Notes on a computed nanobody interface against an acidic helical site

The problem at this site was one of mixed chemistry. The surface is built from helices and the loops beside them, and it sets several acidic side chains close to exposed aromatic and aliphatic ones. A binder has to answer the negative charge without giving up the contact area that the greasy patches offer. The target was the DUF4158 domain-containing protein from Streptosporangiaceae, and the binder was a nanobody, a single antibody domain that binds through three loops, CDR1, CDR2 and CDR3. Every structure and every outcome below was computed; nothing was measured, so whether any of these designs binds is unknown.

Target sequence: MAVDYLSDEQVRRYGAFVADPTPEELEQFFFLDEQGLVEARKKRRKHNRLGWSVQWGTVRMLGTFLEDPIEVPWAVVDYVAEQLGIDDPSCIKQYAERSETQYEHTGEIRKLLTFREFAEAEE

Starting nanobody: QVQLVESGGGSAQPGGSLRLSCAVSGSPFRRYTMGWFRQAPGKQRELVARIWGYTGRTNYADSVKGRFTISRDNGWNTVYLQSNSLKPEDSAVYYCNVRVRESPLSPVYEYWGQGTQVTVSS

Computed backbone of the complex, before any changes:
Amino acid sequence: MAVDYLSDEQVRRYGAFVADPTPEELEQFFFLDEQGLVEARKKRRKHNRLGWSVQWGTVRMLGTFLEDPIEVPWAVVDYVAEQLGIDDPSCIKQYAERSETQYEHTGEIRKLLTFREFAEAEE
Amino acid sequence: QVQLVESGGGSAQPGGSLRLSCAVSGSPFRRYTMGWFRQAPGKQRELVARIWGYTGRTNYADSVKGRFTISRDNGWNTVYLQSNSLKPEDSAVYYCNVRVRESPLSPVYEYWGQGTQVTVSS
């Protein structure tokens, strides 16, 4: 198999960012629409709102959750934090400290993606 | 080492306009937010307008919405405040504010300009 470069699908399959998302990719996958904002705001702590939202966009872009959910490009963290009005995005470090919360969030996101795909198919 | 230089302040009549500029130099770090605050005598410093680095989102104080517009250049080295329909209560020292980040997990570093006086005659 040629390995000079990977397709977008192959990058998504391996679950890693190869480069910073383009501005178009940030808007496509990391923009928080009304549903995304509602779900993020259910999290009481800022670092949980930020971590959840980063995971939400990551799985939509890459097709998988990352082993370390905050090992993402700088642009991803800041683009999401700005939409949430977070004064200091370094708070995301606290998200990495709670694996049980991260697991709860992956379960939530899987359910939301299944429901969203069903709803959009009914249009 | 980071320098913020405000300009464009001065005197205006009610209903007039001023355009404030703030040139940011001396920092290689990414601009997380850029904005303007103001302080009138005897009052606390208040946010006037803020623009966010990646999204380009803006926030305005209720007292200036519809009258003031914040913008920046493509290089993120200058932030502007177009101040229209000025009122005597807009009289204050206006401060440029820039918040930057050194790395993806670093805290925000905040810098302030020296201030520029805006005076709207009553």
């Amino acid at each position: 198999m040629a390995v000079d470069y990977l397709s977008d699908e192959q990058v998504r399959r391996y679950g890693a960012f190869v480069a910073d998302p383009t501005p178009e990719e940030l808007e496509q996958f990391f923009f928080l629409d009304e549903q995304g904002l509602v779900e993020a705001r259910k999290k009481r702590r800022k670092h949980n709102r930020l971590g959840w939202s980063v995971q939400w966009g990551t799985v939509r872009m890459l097709g998988t959750f990352l082993e370390d959910p905050i090992e993402v490009p700088w642009a991803v963290v800041d683009y999401v934090a700005e939409q949430l009005g977070i004064d200091d995005p370094s708070c995301i470090k606290q998200y990495a400290e709670r694996s049980e919360t991260q697991y709860e969030h992956t379960g939530e996101i899987r359910k939301l993606l299944t429901f969203r795909e069903f709803a959009e198919a009914e249009e | 080492q980071v320098q913020l230089v405000e300009s464009g302040g001065g005197s205006a009549q009610p209903g007039g306009s001023l355009r404030l500029s703030c040139a940011v130099s001396g920092s290689p770090f990414r601009r997380y937010t850029m904005g303007w605050f103001r302080q009138a005598p005897g009052k606390q410093r208040e946010l006037v307008a803020r623009i966010w680095g990646y999204t380009g989102r803006t926030n305005y104080a209720d007292s200036v919405k519809g009258r003031f517009t914040i913008s920046r250049d493509n290089g993120w080295n200058t932030v502007y405040l177009q101040s229209n329909s000025l009122k005597p209560e807009d009289s204050a020292v206006y401060y440029c504010n820039v918040r930057v980040r050194e790395s993806p997990l670093s805290p925000v570093y905040e810098y302030w300009g020296q201030g520029t006086q805006v005076t709207v005659s009553s």

Residues were numbered sequentially along each chain, not by an antibody scheme. On the target, the helices supplied Trp74, Ala75, Asp78, Tyr79 and Glu82, with Ile92 and Lys93 farther on, while Asp87 and Asp88 sat in a loop. In the starting model, the binder's Tyr54 in CDR2 lay against Ala75 and Tyr79, and its Arg99 and Arg101 in CDR3 formed salt bridges with Asp87 and Asp78. Each trial changed a few binder residues together and was compared with the incumbent, the best design so far.

Trial 1 combined Y54M in CDR2 with E102M and V108F in CDR3. Tyr54 packed against the target's Leu26, Ala75 and Tyr79 and made a backbone hydrogen bond to Glu82. Glu102 only grazed Trp74, while Val108 packed on Asp88 and held it with a backbone hydrogen bond. The set was predicted to be deleterious, and the starting design remained the incumbent. The model gave no reliable placement for the variant, so no new contacts could be read. One possible reason is that methionine lacks the aromatic ring and hydroxyl that Tyr54 brought to the helix, but the three mutations were not separated.

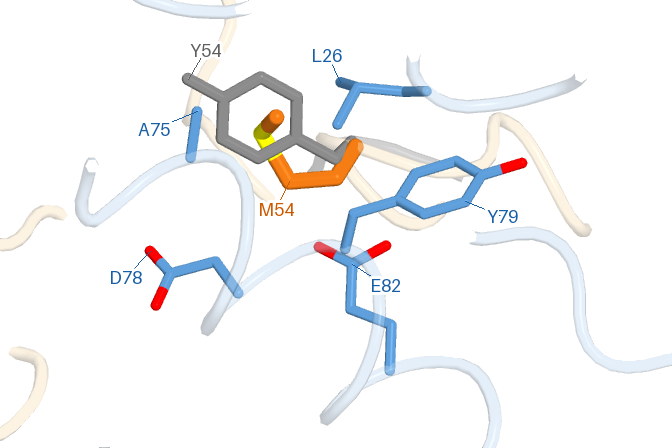
Close-up of Y54M, with the old side chain in gray, the new one in orange and target residues Leu26, Ala75, Asp78, Tyr79 and Glu82 in blue. Here and below, any dashes link polar atoms that lie close in one sampled model; a bond that most other predictions lack is treated as absent in the text.

Trial 2 paired Y32D in CDR1 with W52Y in CDR2. Tyr32 packed on the target's Asp78, Glu82 and Pro89, and its side chain hydrogen-bonded to the backbone of Ile86. Trp52 rested on Glu82 and Gly85. The pair was predicted to be beneficial and became the incumbent. Asp32 made no lasting contact with the target, Tyr52 kept its packing on Glu82, and the unchanged Tyr54 now packed on Glu82 too. The contacts do not explain the gain, since more were lost than won at the two mutated positions.

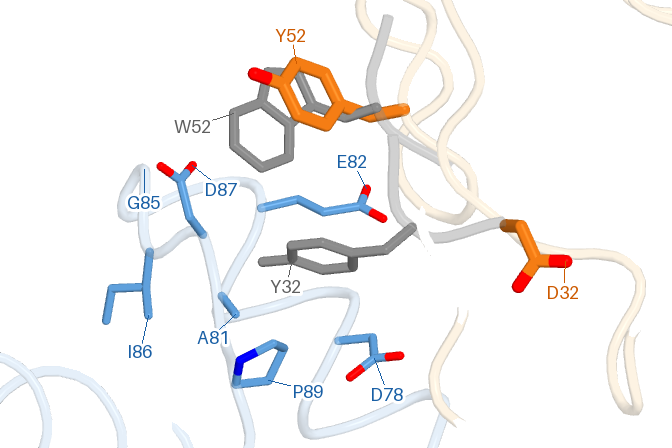
Close-up of Y32D and W52Y beside target residues Asp78, Glu82, Gly85, Ile86 and Pro89.

Trial 3 brought F29Y in CDR1 together with Y52F and Y54S in CDR2. In the incumbent, Phe29 packed on the target's Trp74 and Tyr52 on Glu82. Tyr54 covered Ala75, Asp78, Tyr79 and Glu82 and kept its backbone hydrogen bond to Glu82. The combination was predicted to be strongly deleterious, so the incumbent stood. No dependable pose emerged. The likeliest reason is the loss of bulk at position 54, where serine is far too small to cover what tyrosine covered, though the other two mutations may have contributed.

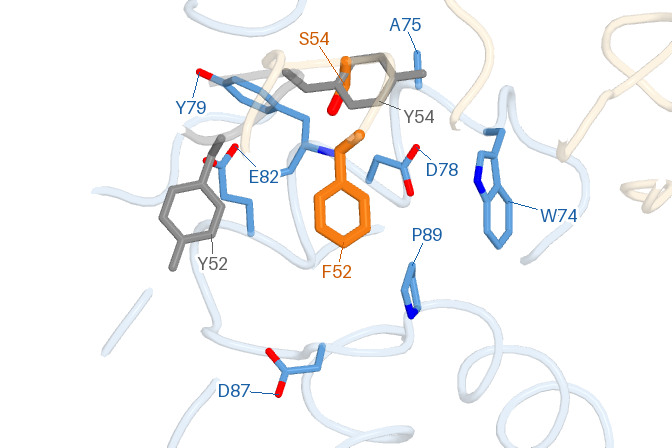
Close-up of Y54S and Y52F with target residues Ala75, Asp78, Tyr79 and Glu82.

Trial 4 joined P28D in CDR1, G53P in CDR2 and V108S in CDR3. Pro28 had no steady contact with the target. Gly53 made a backbone hydrogen bond to Glu82, and Val108 packed on Asp88. The set was predicted to be beneficial and was carried forward as the new incumbent. Asp28 still touched nothing steadily, Pro53 exchanged the hydrogen bond for packing on Glu82, and Ser108 lay only lightly near Asp87 and Asp88. Elsewhere, the binder's Arg31 now packed on Trp74, while Arg99 lost a hydrogen bond to the backbone of Asp87 but kept its salt bridge. A small polar serine may suit the acidic loop better than valine, but the contacts do not show which mutation mattered.

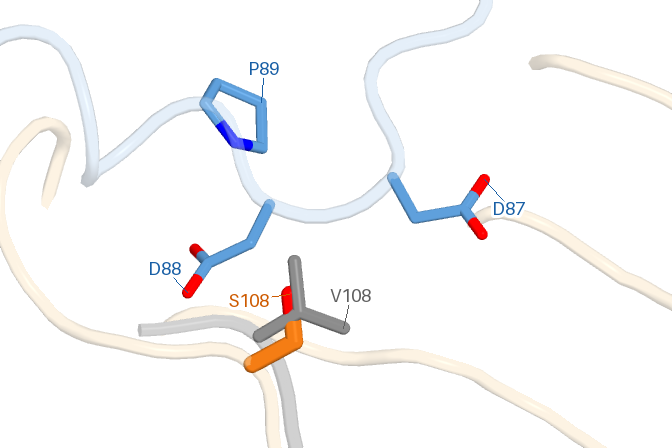
Close-up of V108S near target residues Asp87, Asp88 and Pro89.

Trial 5 made the mutations Y54W in CDR2 and S103I and P107N in CDR3. Tyr54 still packed on Ala75, Asp78, Tyr79 and Glu82, with its backbone hydrogen bond to the last of these. Ser103 lay at the edge of Trp74, and Pro107 made slight contact with Asp88 and Ser90. The outcome was predicted to be strongly deleterious, and the incumbent was kept. The variant could not be placed with confidence. Tryptophan is aromatic but larger than tyrosine and lacks its hydroxyl, so it may have fitted this spot poorly; the two CDR3 mutations leave that open.

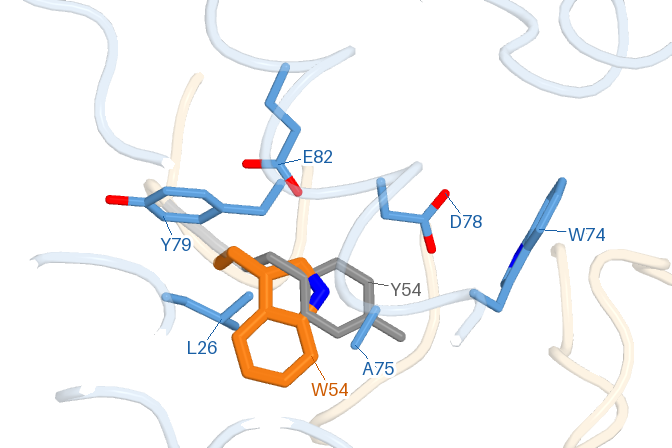
Close-up of Y54W with target residues Ala75, Asp78, Tyr79 and Glu82.

Trial 6 tested R31W in CDR1 with R101Y in CDR3. Arg31 packed on the target's Trp74. Arg101 packed on Trp74 and Pro89 and formed a salt bridge with Asp78. The pair was predicted to be strongly deleterious, leaving the incumbent in place. The model settled on no trustworthy arrangement. Both mutations removed positive charge from an acidic surface, and tyrosine cannot replace the salt bridge to Asp78, which is a plausible reason for the fall.

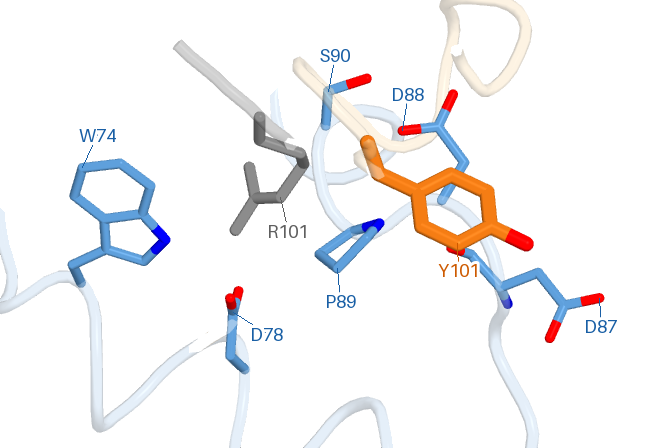
Close-up of R101Y, laid onto the earlier design's pose, with target residues Trp74, Asp78 and Pro89.

Trial 7 placed three mutations in CDR3: V100A, L105F and Y109E. Neither Val100 nor Tyr109 held a steady contact with the target, and Leu105 packed on Lys93. Together they were predicted to be beneficial, and this design became the incumbent. Phe105 packed on Ile70, Ile92 and Lys93 and gained a backbone hydrogen bond to Lys93. Ala100 and Glu109 still made no steady contact. The unchanged Ser108 now packed on Asp88, made a backbone hydrogen bond to it, and used its side chain to hydrogen-bond to the backbone of Asp87. The broad, nonpolar ring of phenylalanine probably suited the two isoleucines, although the other mutations were not tested apart from it.

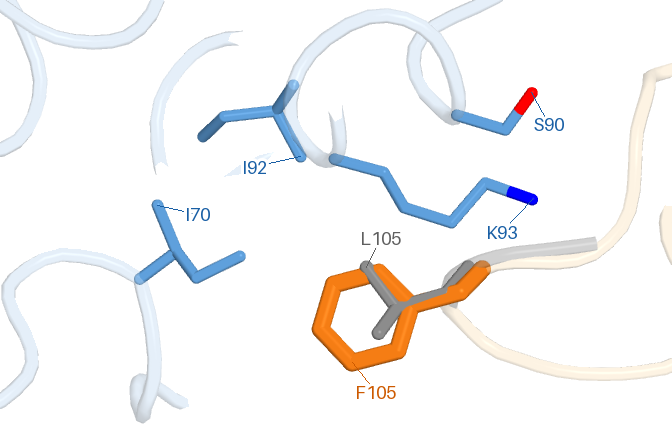
Close-up of L105F with target residues Ile70, Ile92 and Lys93.

Trial 8 combined Y54L in CDR2 with F105Y and S106W in CDR3. Tyr54 and Phe105 held the contacts already described, on the Ala75 to Glu82 helix and around Ile70, Ile92 and Lys93. Ser106 sat at the fringe of Asp88 and Ser90. The set was predicted to be strongly deleterious, and the incumbent stayed. Here the model did show contacts. Leu54 kept those of tyrosine, Tyr105 kept its packing and added a side-chain hydrogen bond to the backbone of Ile70 but lost the backbone bond to Lys93, and Trp106 brushed only Ser90. Arg31 gained a salt bridge with Asp20, yet Ser108 lost its hold on Asp87 and Asp88. That loss may be part of the reason, but it hardly accounts for so large a drop.

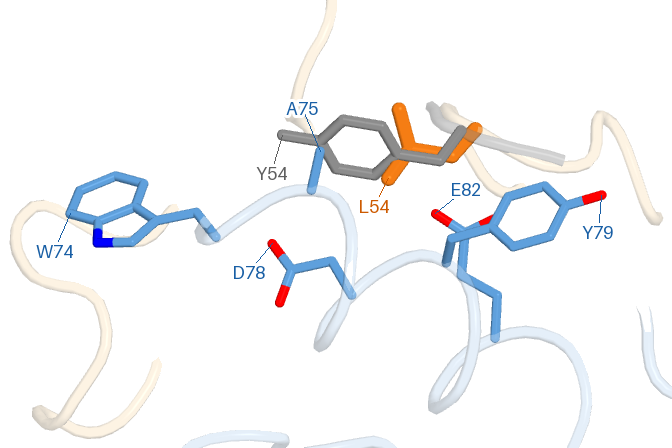
Close-up of Y54L with target residues Ala75, Asp78, Tyr79 and Glu82.

Trial 9 grouped D32Y in CDR1, R57S in CDR2 and S108D in CDR3. Asp32 made no steady contact, Arg57 came only marginally near Glu82 and Gln83, and Ser108 was bound to Asp87 and Asp88 as before. The group was predicted to be strongly deleterious, so the incumbent held. Tyr32 and Ser57 found no steady contact, and Asp108 sat close to Asp88 with the same negative charge. Arg99 regained a side-chain hydrogen bond to the backbone of Asp87. Repulsion between like charges at position 108 is the clearest candidate for the cause, with the loss of a positive charge at 57 as a possible addition.

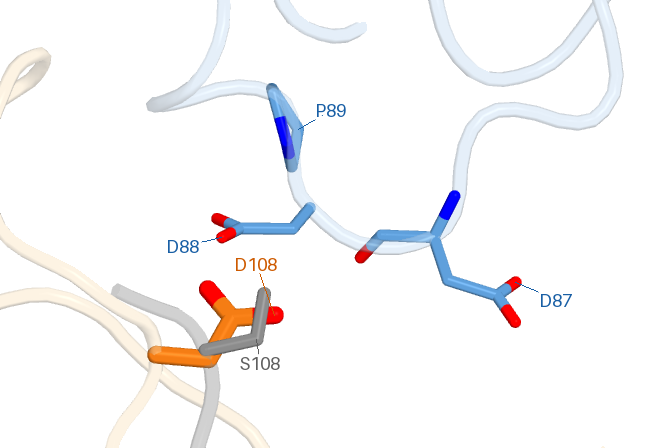
Close-up of S108D with target residues Asp87, Asp88 and Pro89.

Trial 10 put R31L in CDR1 alongside S103W and S106Q in CDR3. Arg31 packed on Trp74, Ser103 skirted the same residue, and Ser106 lay at the margin of Asp88 and Ser90. The result was predicted to be strongly deleterious, and the incumbent was retained. No pose could be trusted. Leucine removed a positive charge from an acidic neighborhood, which may have hurt, but the bulky tryptophan at 103 could equally have been at fault.

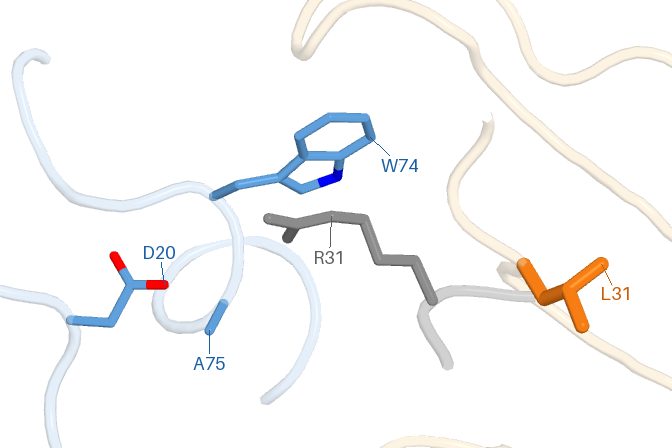
Close-up of R31L, laid onto the earlier design's pose, with target residues Asp20, Trp74 and Ala75.

Trial 11 paired Y54I in CDR2 with R99G in CDR3. Tyr54 packed across Ala75, Asp78, Tyr79 and Glu82, and Arg99 packed on Asp87 while forming a salt bridge with it. The pair was predicted to be strongly deleterious, and the incumbent went unchanged. The variant had no reliably modelled interface. Glycine has no side chain with which to answer Asp87, and isoleucine has no aromatic ring; either loss, or both, would fit the outcome.

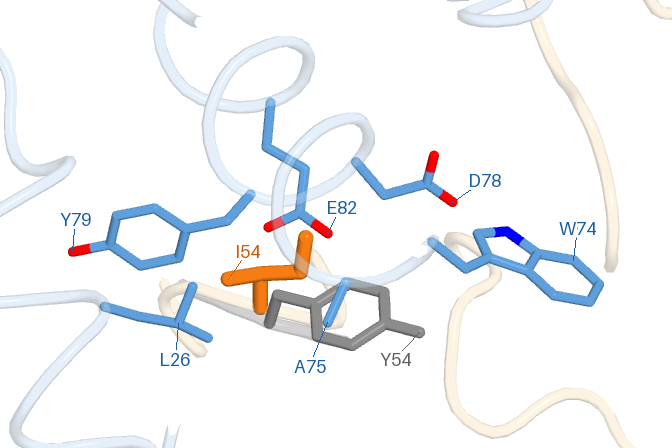
Close-up of Y54I, laid onto the earlier design's pose, with target residues Ala75, Asp78, Tyr79 and Glu82.

Trial 12 introduced Y52R in CDR2 with R99F and S108R in CDR3. Tyr52 packed on Glu82, Arg99 was paired with Asp87, and Ser108 was engaged with Asp87 and Asp88. This set was predicted to be strongly deleterious, and the incumbent remained. The model offered no firm placement. Two new arginines near acidic residues did not rescue the design, and a likely reason is that phenylalanine at 99 could not keep the salt bridge with Asp87.

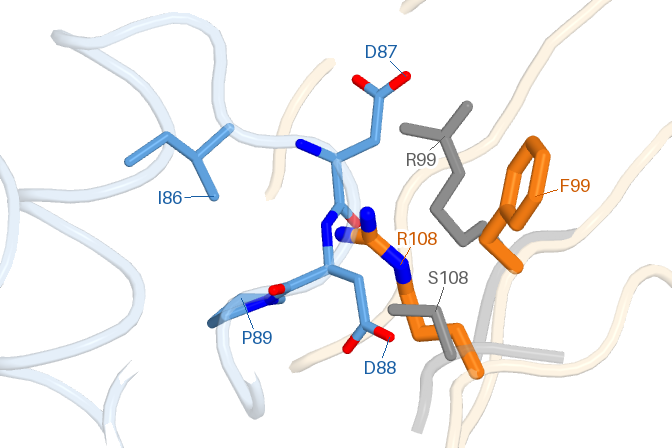
Close-up of S108R and R99F, laid onto the earlier design's pose, with target residues Asp87 and Asp88.

Trial 13 changed CDR3 alone, with R101K, P104Q and S108R. Arg101 packed on Trp74 and Pro89 and bridged to Asp78, Pro104 packed on Trp74, and Ser108 held the Asp87 and Asp88 loop. The three were predicted to be strongly deleterious, so the incumbent was not replaced. Again the pose was too uncertain to read. Lysine kept the positive charge at 101, so charge alone did not suffice in this company; arginine's larger bulk at 108 may have crowded a place that serine filled neatly.

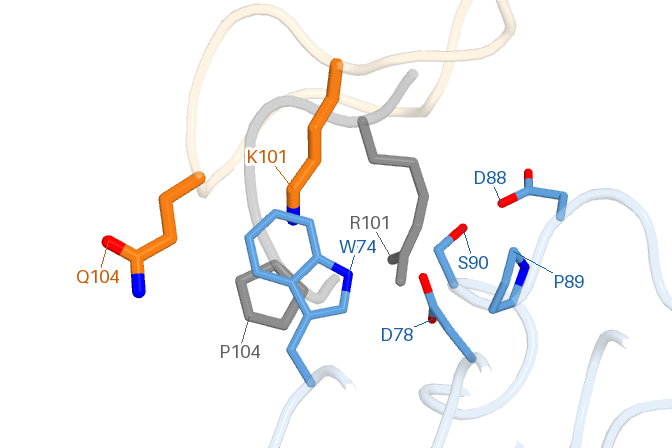
Close-up of R101K and P104Q, laid onto the earlier design's pose, with target residues Trp74, Asp78 and Pro89.

Trial 14 combined T55W in CDR2 with S103M and F105L in CDR3. Thr55 packed on Tyr79 and Glu82 and hydrogen-bonded to Glu82 through both backbone and side chain. Ser103 barely reached Trp74, and Phe105 packed on Ile70, Ile92 and Lys93. The combination was predicted to be strongly deleterious, and the incumbent stood. No contacts could be assigned with confidence. Tryptophan is much larger than threonine and lacks its hydroxyl, so the bonding to Glu82 was probably disturbed, while the return to leucine at 105 gave up an aromatic ring.

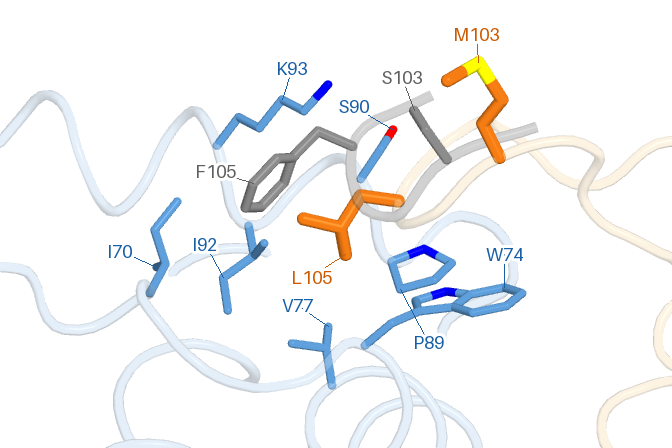
Close-up of F105L and S103M with target residues Ile70, Trp74, Ile92 and Lys93.

Trial 15 made Y52N and Y54V in CDR2 and R101N in CDR3. Tyr52 packed on Glu82, Tyr54 on the helix from Ala75 to Glu82, and Arg101 on Trp74 and Pro89, with its salt bridge to Asp78. The set was predicted to be strongly deleterious, and the incumbent was kept. The modelled pose was not dependable. Each new side chain was smaller than the old, and asparagine carries no charge to meet Asp78, so lost contact area and lost charge are both reasonable explanations.

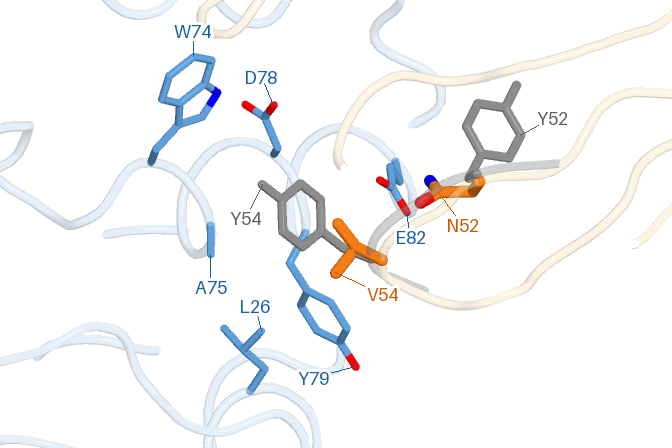
Close-up of Y54V and Y52N, laid onto the earlier design's pose, with target residues Ala75, Asp78, Tyr79 and Glu82.

Trial 16 joined P53N in CDR2 to R101L and P104Y in CDR3. Pro53 packed on Glu82, Arg101 bridged to Asp78 while covering Trp74 and Pro89, and Pro104 packed on Trp74. Together they were predicted to be strongly deleterious, leaving the incumbent as it was. No convincing placement was found. Leucine can offer nonpolar contact but no charge for Asp78, which probably counted against it, though the changes at 53 and 104 cannot be excluded.

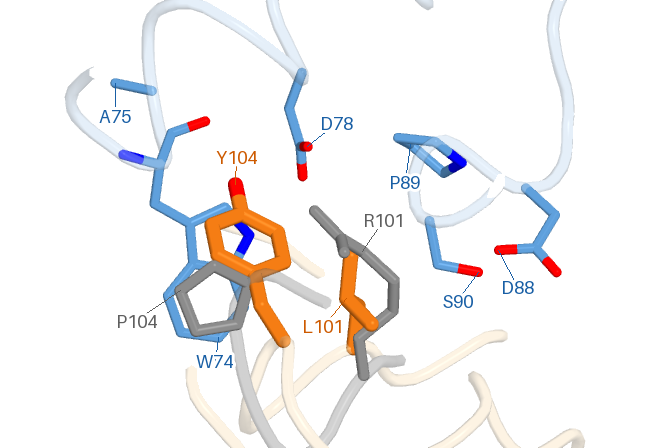
Close-up of P104Y and R101L, laid onto the earlier design's pose, with target residues Trp74, Asp78 and Pro89.

Trial 17 tried P53W in CDR2 with F105Y in CDR3. Pro53 packed on Glu82, and Phe105 packed on Ile70, Ile92 and Lys93 with a backbone hydrogen bond to Lys93. The pair was predicted to be strongly deleterious, and the incumbent survived. The model did not commit to a pose. Tryptophan is far bulkier than proline and may not have fitted beside Glu82, while tyrosine added a polar hydroxyl in a largely nonpolar area; the trial does not tell these apart.

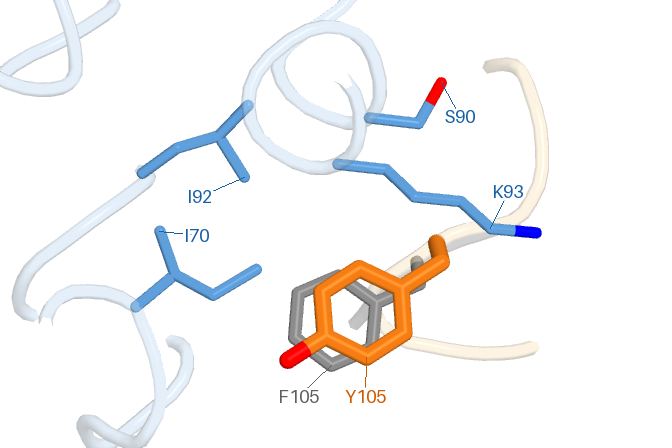
Close-up of F105Y with target residues Ile70, Ile92 and Lys93.

Trial 18 set Y52K and Y54F in CDR2 beside R99N in CDR3. Tyr52 packed on Glu82, Tyr54 on Ala75, Asp78, Tyr79 and Glu82, and Arg99 made its salt bridge with Asp87. The outcome was predicted to be strongly deleterious, and the incumbent was unchanged. Lys52 still packed on Glu82, and Phe54 kept its backbone bond to Glu82 but lost Ala75. Asn99 had no steady contact. The whole pose shifted: Arg31 left Trp74 for Asp20 and Pro21, Pro104 reached Ala19, Thr55 lost Tyr79, and Arg101 lost Pro89. Loss of the charged anchor at 99 is a plausible reason for the shift, since asparagine is neutral.

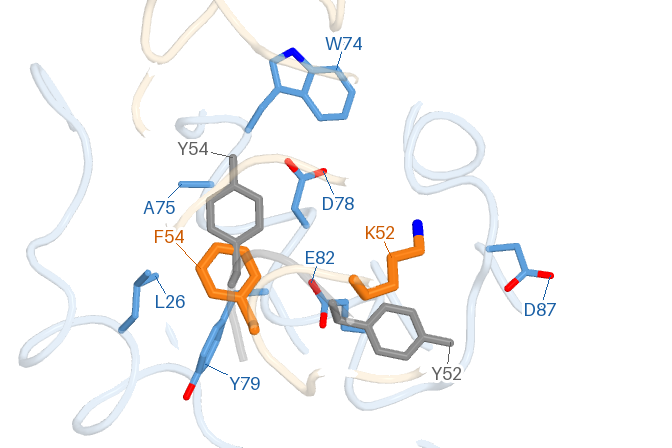
Close-up of Y54F and Y52K with target residues Ala75, Asp78, Tyr79, Glu82 and Asp87.

The best design overall was therefore the one from trial 7, which carried Y32D, W52Y, P28D, G53P, V108S, V100A, L105F and Y109E. It was predicted to be far better than the starting nanobody, with a confidently modelled interface.

Final nanobody: QVQLVESGGGSAQPGGSLRLSCAVSGSDFRRDTMGWFRQAPGKQRELVARIYPYTGRTNYADSVKGRFTISRDNGWNTVYLQSNSLKPEDSAVYYCNVRARESPFSPSEEYWGQGTQVTVSS

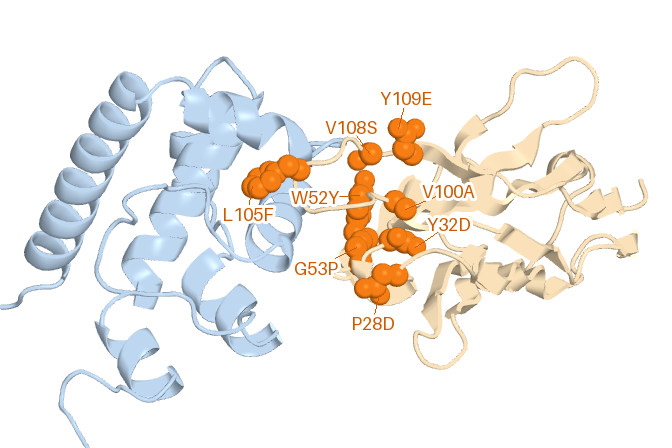
The whole final complex, with the target in pale blue, the binder in pale orange and the side chains that differ from the start shown as orange spheres.

What the predictions favor is a binder that meets the acidic residues with well-placed arginines and covers the nonpolar patches with rings. No mutation was tried alone, so these lessons describe positions in company rather than proven single effects. At 54, tyrosine appears best kept: methionine, serine, tryptophan, leucine, isoleucine, valine and phenylalanine all came in losing sets, even where leucine and phenylalanine held most of its contacts. At 99 and 101, arginine is favored for its salt bridges with the target's Asp87 and Asp78. Neutral replacements fared badly at both, and lysine at 101 did no better, so positive charge by itself may not be enough. Arginine at 31, against Trp74, also looks worth keeping.

At 105, phenylalanine suits Ile70, Ile92 and Lys93; designs with leucine or tyrosine there ranked lower. At 108, a small, neutral, polar serine is favored beside Asp87 and Asp88. Aspartate brings like charge, and phenylalanine and arginine, both bulky, also came in losing sets. Around Glu82, the favored set is tyrosine at 52, proline at 53 and threonine at 55, and proline at 104 seems a sound partner for Trp74. The things to avoid are added negative charge near the acidic loop, loss of the arginines, and large side chains where small ones now sit, notably at 55, 103 and 108. The benefit that came with aspartate at 32 remains unexplained by contacts, and is best treated as an observation rather than a rule.